# Mutating a helical minibinder against a MoaD/ThiS family protein

The starting design is a minibinder with three helices, two of which lie against its target, a MoaD/ThiS family protein from a Chloroflexota bacterium.

Target: MSISLHLYGTIAQHAGGKHIATLTIPLEGTTTVRELLARFSIPPEETGLVFINAVLHDLPGLHLSLDDPVHDGDHVGIFAADYVWPYQYRGGAPMSSKLAAYTQTHDYLRHRPREAQ

Starting binder: SPESEKLLRNAKMEIAIAVEASYKERTAEEVREEMRKFVKENEHKLSKEELKELLEFFEEILEMLREREAAAQ

A model of the two together, with the target as the first chain:
Amino acid sequence: MSISLHLYGTIAQHAGGKHIATLTIPLEGTTTVRELLARFSIPPEETGLVFINAVLHDLPGLHLSLDDPVHDGDHVGIFAADYVWPYQYRGGAPMSSKLAAYTQTHDYLRHRPREAQ
Amino acid sequence: SPESEKLLRNAKMEIAIAVEASYKERTAEEVREEMRKFVKENEHKLSKEELKELLEFFEEILEMLREREAAAQ
């Protein structure tokens, strides 16, 4: 059992990369994003965007993905926290159910002035 | 310049994110074509050193994609 893990930005240095670290990670039982970060001593606060199998699971400052599981054959991409990507929201990248519910909640977009927009 | 530094950062960020967001949907050749178009349209906005850095980053991405494609074959 293994996954493909890509680290982008300054966090790649925890795994010996300059700007990108590309790794094949053996899995033993259940593994989460938090546990992947712990293997490389990466503090969660240094991470931002997280992709699993081309699905966006996290954004800078949220850290909603930490308890998300990873499975055999998964492709995981983790970006340093300063990778902010406003164009992804406009491009319609698929989001995990948890992230979609968080970022697409209508509560802060349901004020009367926003409806007129 | 601050403007060219922002262009360089944004270019690297967007290509890396696009690769992760569509890693099974795009080949290394398709990504190379996007990189080539970006360079053609924007090289005049970058210093010589910034352009060199961008091209080096693009080559890192392309090498990663080629290795992934070879492993999948």
């Amino acid at each position: 059992m293994s996954i493909s893990l890509h680290l982008y930005g300054t966090i790649a240095q925890h795994a010996g990369g300059k700007h990108i670290a590309t790794l094949t990670i053996p899995l033993e039982g259940t593994t989460t994003v938090r546990e992947l970060l712990a293997r490389f001593s990466i503090p969660p606060e240094e991470t931002g965007l997280v992709f699993i199998n081309a699905v966006l699971h996290d954004l800078p400052g949220l850290h909603l993905s930490l308890d998300d599981p990873v499975h055999d054959g998964d492709h995981v991409g983790i970006f340093a926290a300063d990778y902010v990507w406003p164009y992804q929201y406009r491009g319609g990248a698929p989001m995990s159910s948890k992230l979609a519910a968080y970022t697409q909640t209508h509560d802060y977009l349901r004020h009367r002035p926003r409806e007129a927009q | 310049s601050p403007e060219s530094e922002k262009l360089l950062r944004n270019a690297k960020m967007e290509i890396a994110i696009a690769v992760e967001a569509s890693y099974k949907e795009r080949t290394a050749e398709e990504v190379r074509e996007e990189m080539r178009k970006f360079v053609k349209e924007n090289e005049h906005k970058l210093s010589k050193e910034e352009l060199k850095e961008l091209l080096e980053f693009f080559e890192e991405i392309l090498e990663m994609l080629r290795e992934r494609e070879a492993a999948a074959q």

Helix 1 supplies most of the interface. Binder A16, I17 and A21 cover a hydrophobic patch made of target Y8, L49, F51, F79 and W85, while binder M13 and E14 meet target Y83 and Y87. Binder E20 hydrogen bonds to target Y8 and H75, and Y23, in the following loop, to target N53. From helix 3, F57 and I61 rest on target I20, and M64 on target H6.

Every structure and binding outcome here is computed, and nothing has been measured. Each round mutates the best design so far, the incumbent, and is judged against it.

## Round 1: I17V

There is reason to expect that I17V makes binding neither stronger nor weaker. Valine, one carbon shorter, no longer reaches target L49 but keeps target F51, F79 and W85, which suggests the aromatic contacts suffice here. The starting design remains the incumbent.

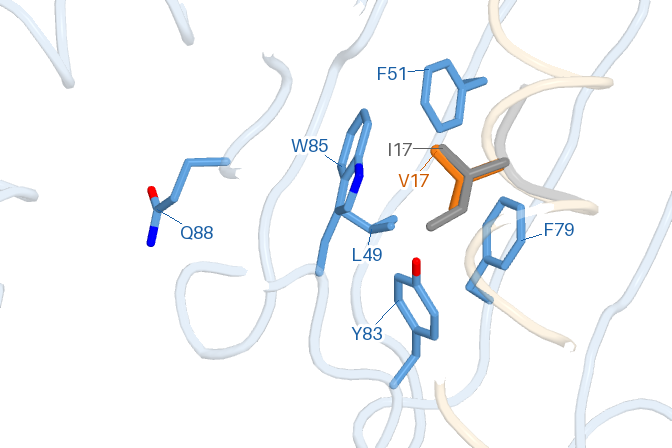
Binder I17V near target L49, F51, F79 and W85, with the old side chain gray, the new one orange and target residues blue. The close-ups each come from a single predicted structure, whose polar contacts are dashed; the text goes by what most predictions agree on, which may be fewer bonds.

## Round 2: E14D, A18M, E20F

With E14D, A18M and E20F together, predicted binding drops sharply, and no reliable placement on the target emerges. Binder E14 originally lies against target Y87, and A18 has no consistent partner. Phenylalanine cannot reproduce E20's hydrogen bonds to target Y8 and H75, a plausible cause, though the mutations cannot be separated. All are dropped.

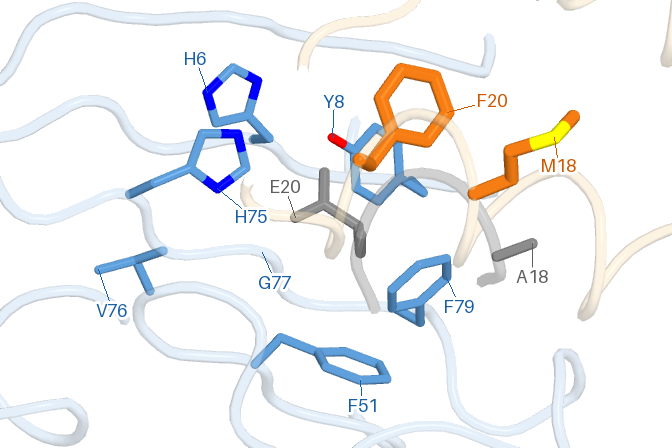
Binder E20F and A18M, with target Y8, F51, H75 and F79.

## Round 3: S22K

S22K improves predicted binding. The loop serine has no lasting target contact, whereas the longer lysine grazes target A54 and G92. Elsewhere, binder E60 picks up target I20, and M64 picks up target T22. The lysine's contacts are so light that the benefit may be indirect. This variant becomes the incumbent.

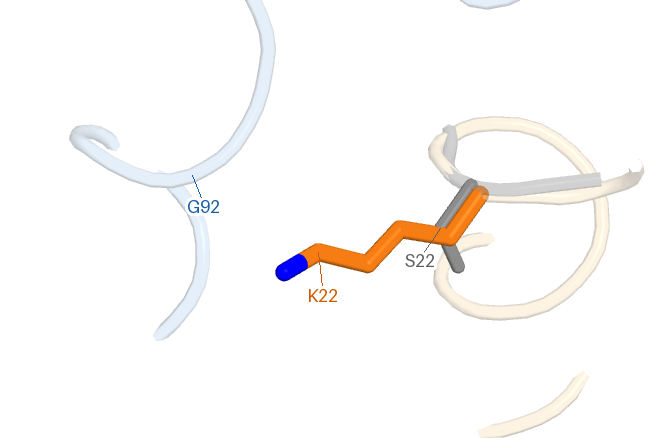
Binder S22K beside target G92.

## Round 4: R36K, F38W, I61L

The R36K, F38W, I61L variant probably binds as strongly as the incumbent. Positions 36 and 38, in helix 2, stay clear of the target before and after. In helix 3, leucine takes over isoleucine's contact with target I20, preserving a hydrophobic pairing. None is kept.

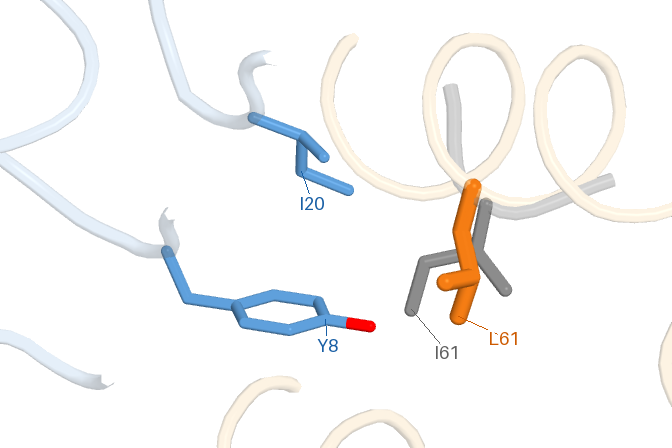
Binder I61L with target Y8 and I20.

## Round 5: I61L

Taken alone, I61L is predicted to leave binding level. Leucine again sits on target I20, so either branching pattern seems acceptable. Binder M13 adds contacts with target W85 and P86 to no evident benefit, and the incumbent keeps I61.

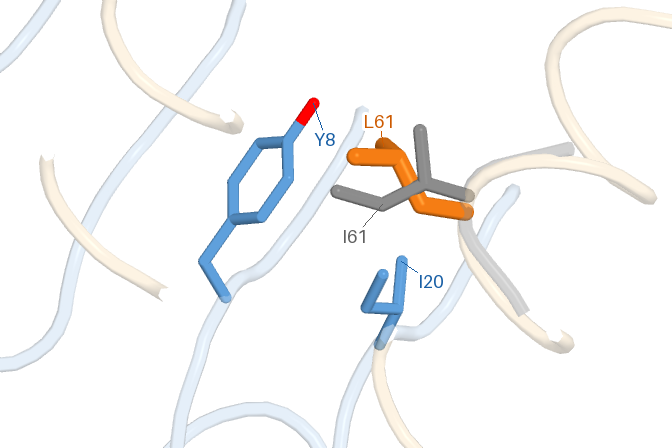
Binder I61L alone, next to target Y8 and I20.

## Round 6: E56K, F57S, E60F

E56K, F57S and E60F together are expected to make binding much weaker, and the complex becomes too uncertain to read. In the incumbent, E56 forms a salt bridge with target K18, F57 and E60 cover target H19 and I20, and E60 hydrogen bonds to that isoleucine's backbone. The variant puts like charges together, removes a large hydrophobic group and gives up the hydrogen bond. Any of these could matter, and the set is rejected.

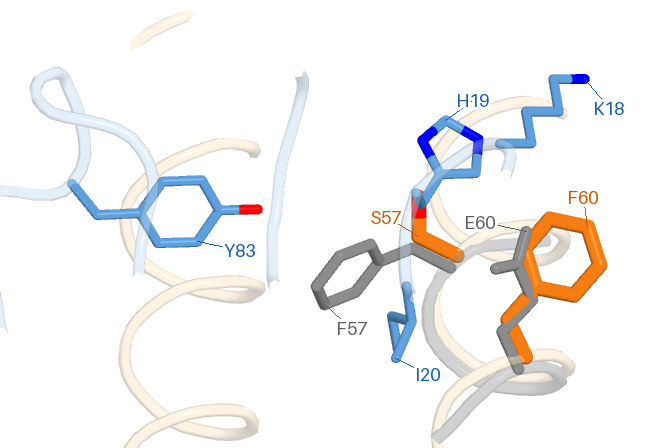
Binder E60F and F57S by target K18, H19 and I20, with the variant laid onto the earlier design's pose.

## Round 7: M64H

With M64H, expected binding falls below the incumbent's. Methionine in helix 3 lies against target H6 and T22. Histidine trades these for contact with target I20 and a hydrogen bond to its backbone. The new bond apparently does not make up for losing a flexible, nonpolar side chain, so M64 stays.

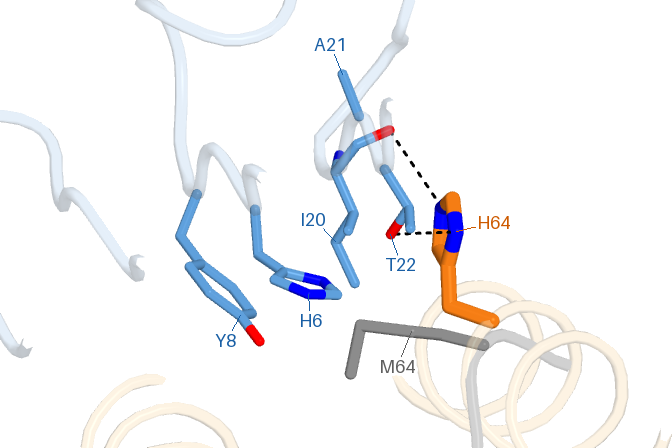
Binder M64H among target H6, I20 and T22.

## Round 8: A18Y, A21M, K22S

Combining A18Y, A21M and K22S weakens predicted binding. Tyrosine only skims target Y89, which A18 contacts properly. Methionine engages target F51, G92 and A93, where A21 only brushes F51, A54 and A93, and serine loses K22's light contacts. The binder also shifts, with I17 leaving target F51 and E20 leaving target G77. Added bulk may displace helix 1, but the round also undoes the helpful S22K. The incumbent stands.

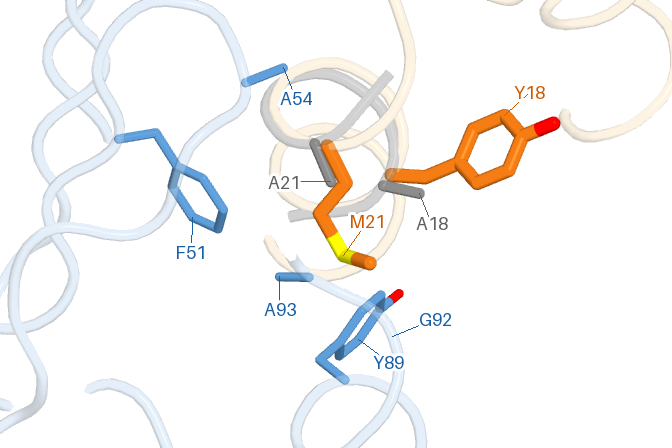
Binder A21M and A18Y, with target F51, Y89, G92 and A93.

## Round 9: E20N

The E20N variant probably binds far less strongly, and it yields no trustworthy complex. Binder E20 lies against target F51, G77 and F79 while hydrogen bonding to target Y8 and H75. Asparagine is polar but shorter and uncharged, so reach, charge or both seem to matter. This mutation is isolated, making it direct evidence for keeping E20.

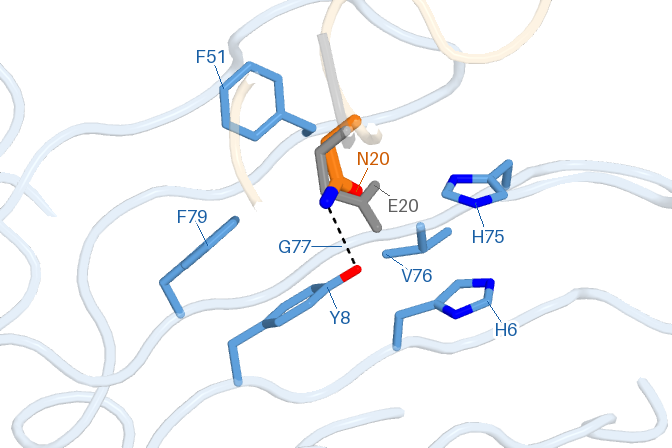
Binder E20N amid target Y8, F51, H75 and F79.

## Round 10: R9E, M13L, A16M

R9E, M13L and A16M as a set are predicted to weaken binding severely, leaving the binder's position unresolved. In the incumbent, R9 just reaches target D82, M13 meets target Y83 and V84, and A16 sits against target Y8 and F79. Glutamate could repel the aspartate, and methionine could crowd the alanine's space, but neither explanation is tested alone. Nothing carries forward.

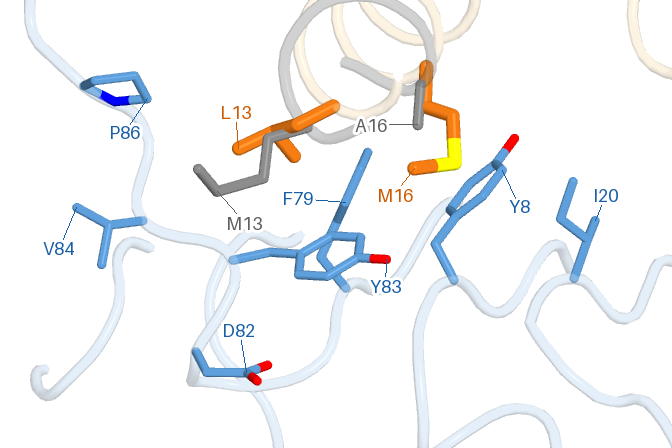
Binder M13L and A16M, with target Y8, F79, Y83 and V84.

## Round 11: R9M, M13F, E20D

R9M, M13F and E20D give a large expected loss of binding, again without a dependable complex. They remove the positive charge near target D82, put a rigid ring where M13 meets target Y83 and V84, and shorten E20. Aspartate keeps the charge but may fall short of target Y8 and H75, although the accompanying mutations leave that unproven. The incumbent is unchanged.

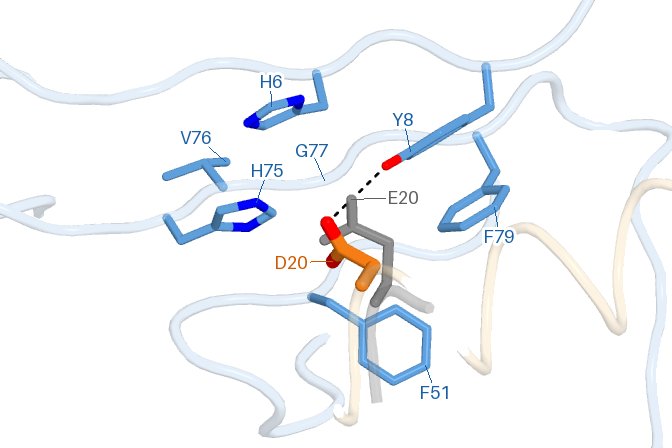
Binder E20D with target Y8, F51, H75 and F79.

## Round 12: M13A, E34D, E43Q

Together, M13A, E34D and E43Q strengthen predicted binding. Alanine keeps only a trace of methionine's contact with target Y83 and V84, and neither helix 2 position engages the target before or after. Binder I17 gains target W85, F57 gains target Y83, and K24 hydrogen bonds to the backbone of target N53. Meanwhile A16 loses target F79, and M64 loses target H6 and T22. A smaller residue 13 may let the binder settle differently, but the credit belongs to the set, and all three enter the incumbent.

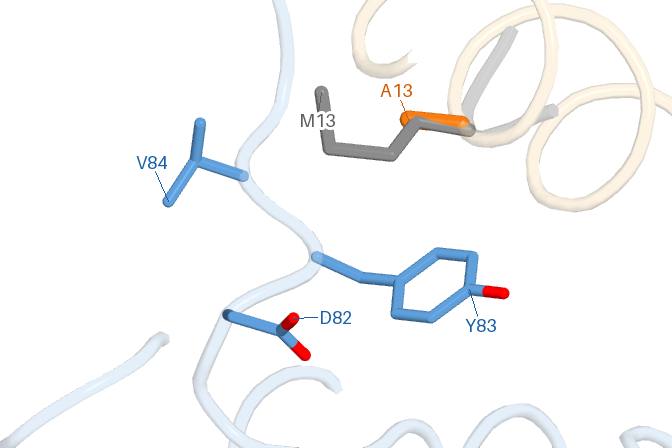
Binder M13A beside target D82, Y83 and V84.

## Round 13: E20R

The E20R variant probably binds much less strongly, with no convincing docked arrangement. Arginine is longer than glutamate, opposite in charge, and donates hydrogen bonds where glutamate accepts them. With E20N, this suggests that target Y8 and H75 suit an acceptor of glutamate's length. E20 stays.

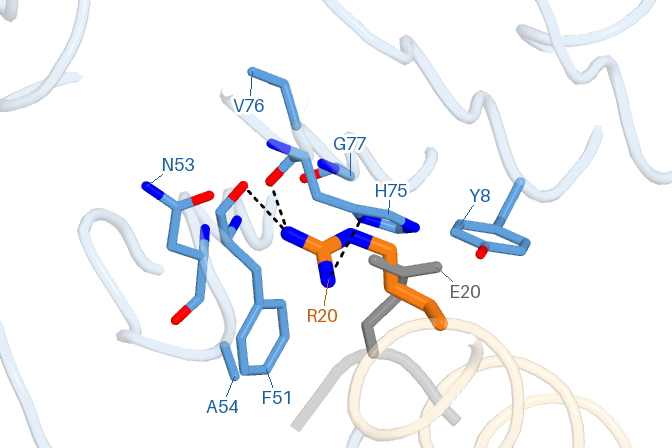
Binder E20R near target Y8, F51 and H75.

## Round 14: R9Y, A18S, E56Q

There is reason to expect that R9Y, A18S and E56Q make binding far weaker. Tyrosine contacts target D82 and Y83 and hydrogen bonds to the backbone of target D82 and V84, where this incumbent's R9 has no regular partner. Position 18 stays out of contact. Glutamine reduces the salt bridge with target K18 to a hydrogen bond, while binder K24 loses target N53 and F57 loses target Y83. These losses may outweigh tyrosine's gains, but the contacts do not clearly explain so large a drop. The set is discarded.

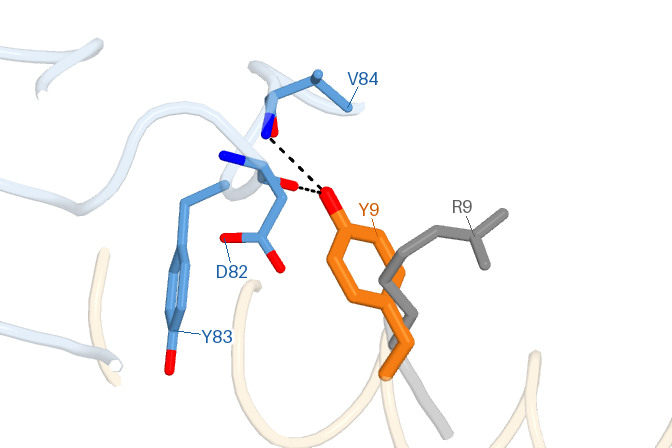
Binder R9Y with target D82, Y83 and V84.

## Round 15: N10Q, I17V, K48P

With N10Q, I17V and K48P, binding is expected to decrease. Glutamine loses N10's contact with target P86, and valine keeps target F51 and F79 but loses L49 and W85. Binder K24 and E60 lose hydrogen bonds to target N53 and H19, respectively. Position 48 stays off the interface, though proline could affect helix 3. I17V is neutral in round 1, so its companions or the changed background may be responsible. None is adopted.

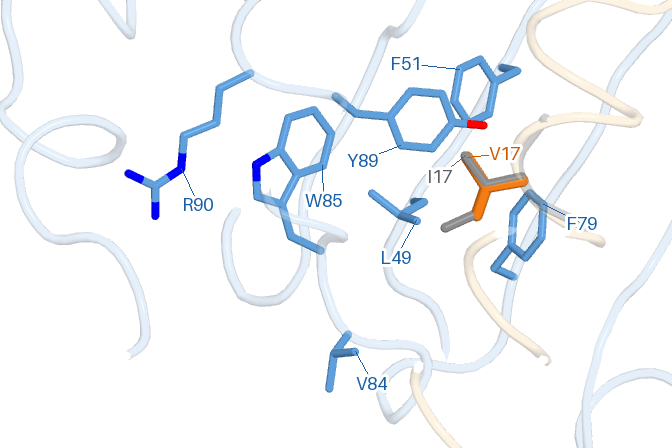
Binder I17V by target L49, F51, F79 and W85.

## Round 16: A13G, F57L, E60V

A13G, F57L and E60V together greatly improve predicted binding. Glycine lightly meets target V84 and P86, where alanine grazes Y83 and V84. Leucine keeps target H19 but gives up phenylalanine's contacts with I20 and Y83. Valine still covers target H19 and I20, without glutamate's hydrogen bonds.

Along helix 1, R9 and K12 gain target D82, and N10 hydrogen bonds to the backbone of target Y87, while A16 leaves target Y8 and I17 leaves target L49 and F51. All three new residues are smaller, which may allow a better overall fit, though their contributions are not separable. This becomes the incumbent.

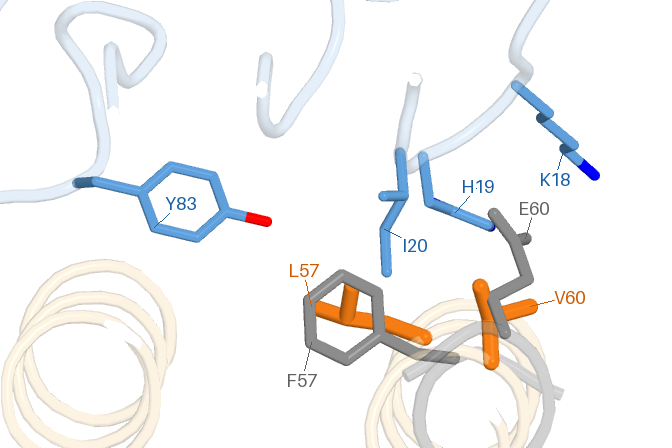
Binder E60V and F57L, with target K18, H19, I20 and Y83.

## Round 17: A16L, V19I, A21K

The A16L, V19I, A21K variant probably binds far more weakly, and it cannot be placed reliably. In the incumbent, A16 faces target F79, V19 faces target Y8 and F79, and A21 faces target F51. Each mutation adds bulk against these rings, and lysine adds charge too. Crowding would fit rounds 8 and 10, but remains an inference. The smaller residues stay.

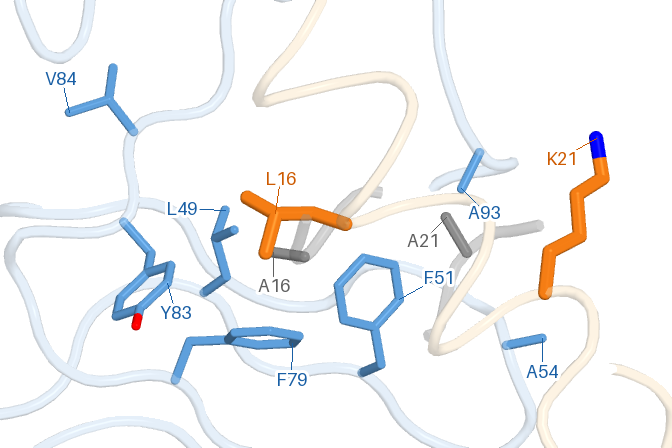
Binder A16L and A21K near target F51, A54 and F79.

## Round 18: R9L, I17L, L57V

R9L, I17L and L57V are expected to weaken binding greatly, and no credible complex results. The incumbent's R9 contacts target D82 and V84, I17 contacts target W85, P86 and Y89, and L57 contacts target H19. Losing the charge beside D82, rebranching residue 17 or shortening residue 57 could each disturb the fit. All are rejected.

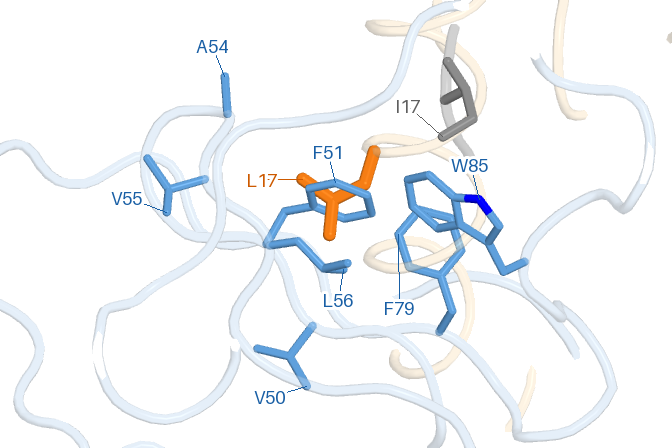
Binder I17L with target F51, F79 and W85, with the variant laid onto the earlier design's pose.

## Round 19: M64Q

With M64Q, predicted binding falls steeply. Methionine now rests on target Y8 and I20, and glutamine exchanges these for a hydrogen bond to target T22. The binder moves, with R9 losing target D82 and N10 losing target P86 and its bond to Y87. As with histidine, a polar replacement gains a hydrogen bond yet fares worse, suggesting that nonpolar packing matters more here. M64 is retained.

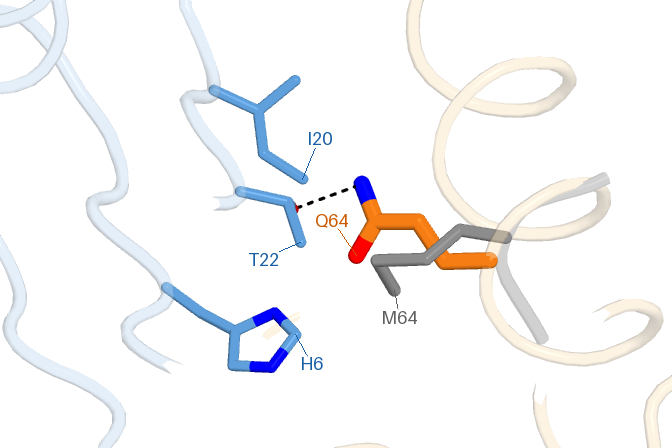
Binder M64Q near target H6, I20 and T22, with the old binder laid onto the new pose.

## The resulting design

The best design comes from round 16 and carries M13G, S22K, E34D, E43Q, F57L and E60V relative to the start. It is predicted to bind far better, and its interface is modelled with confidence.

Final binder: SPESEKLLRNAKGEIAIAVEAKYKERTAEEVREDMRKFVKENQHKLSKEELKELLELFEVILEMLREREAAAQ

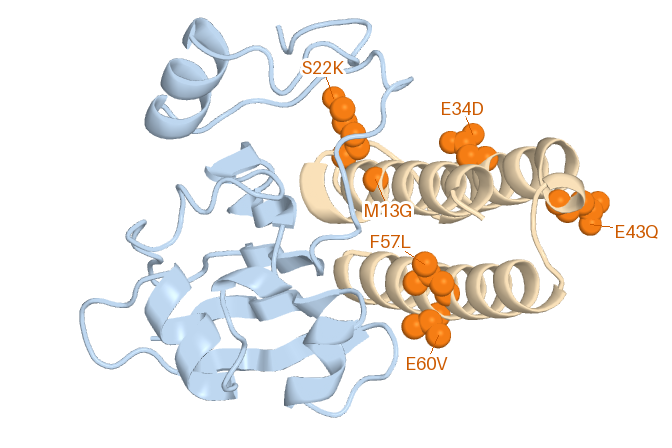
The whole final complex, with the target pale blue, the binder pale orange and side chains that differ from the start as orange spheres.

## What this target wants

The predictions most clearly favor glutamate at binder position 20, hydrogen bonding to target Y8 and H75, and methionine at 64, against target Y8 and I20. Every replacement tried at either position fares worse, including single mutations.

Along helix 1, they favor compact residues at 16, 19 and 21 against the target's aromatic patch, isoleucine at 17 by target W85, and a very small residue at 13. R9 and K12 supply positive charge near target D82, and N10 reaches the backbone of target Y87. Along helix 3, they favor E56 opposite target K18 and moderate hydrophobic side chains at 57, 60 and 61 around target H19 and I20. Binder Y23 against target A54 and H75, and R68 bonding to target H6 and Y8, complete the interface but are untested. S22K helps alone, while most of these other preferences rest on combined mutations.

The predictions argue against adding bulk to the binding face of helix 1, removing the charges that face target D82 and K18, and trading methionine's packing at 64 for a hydrogen bond.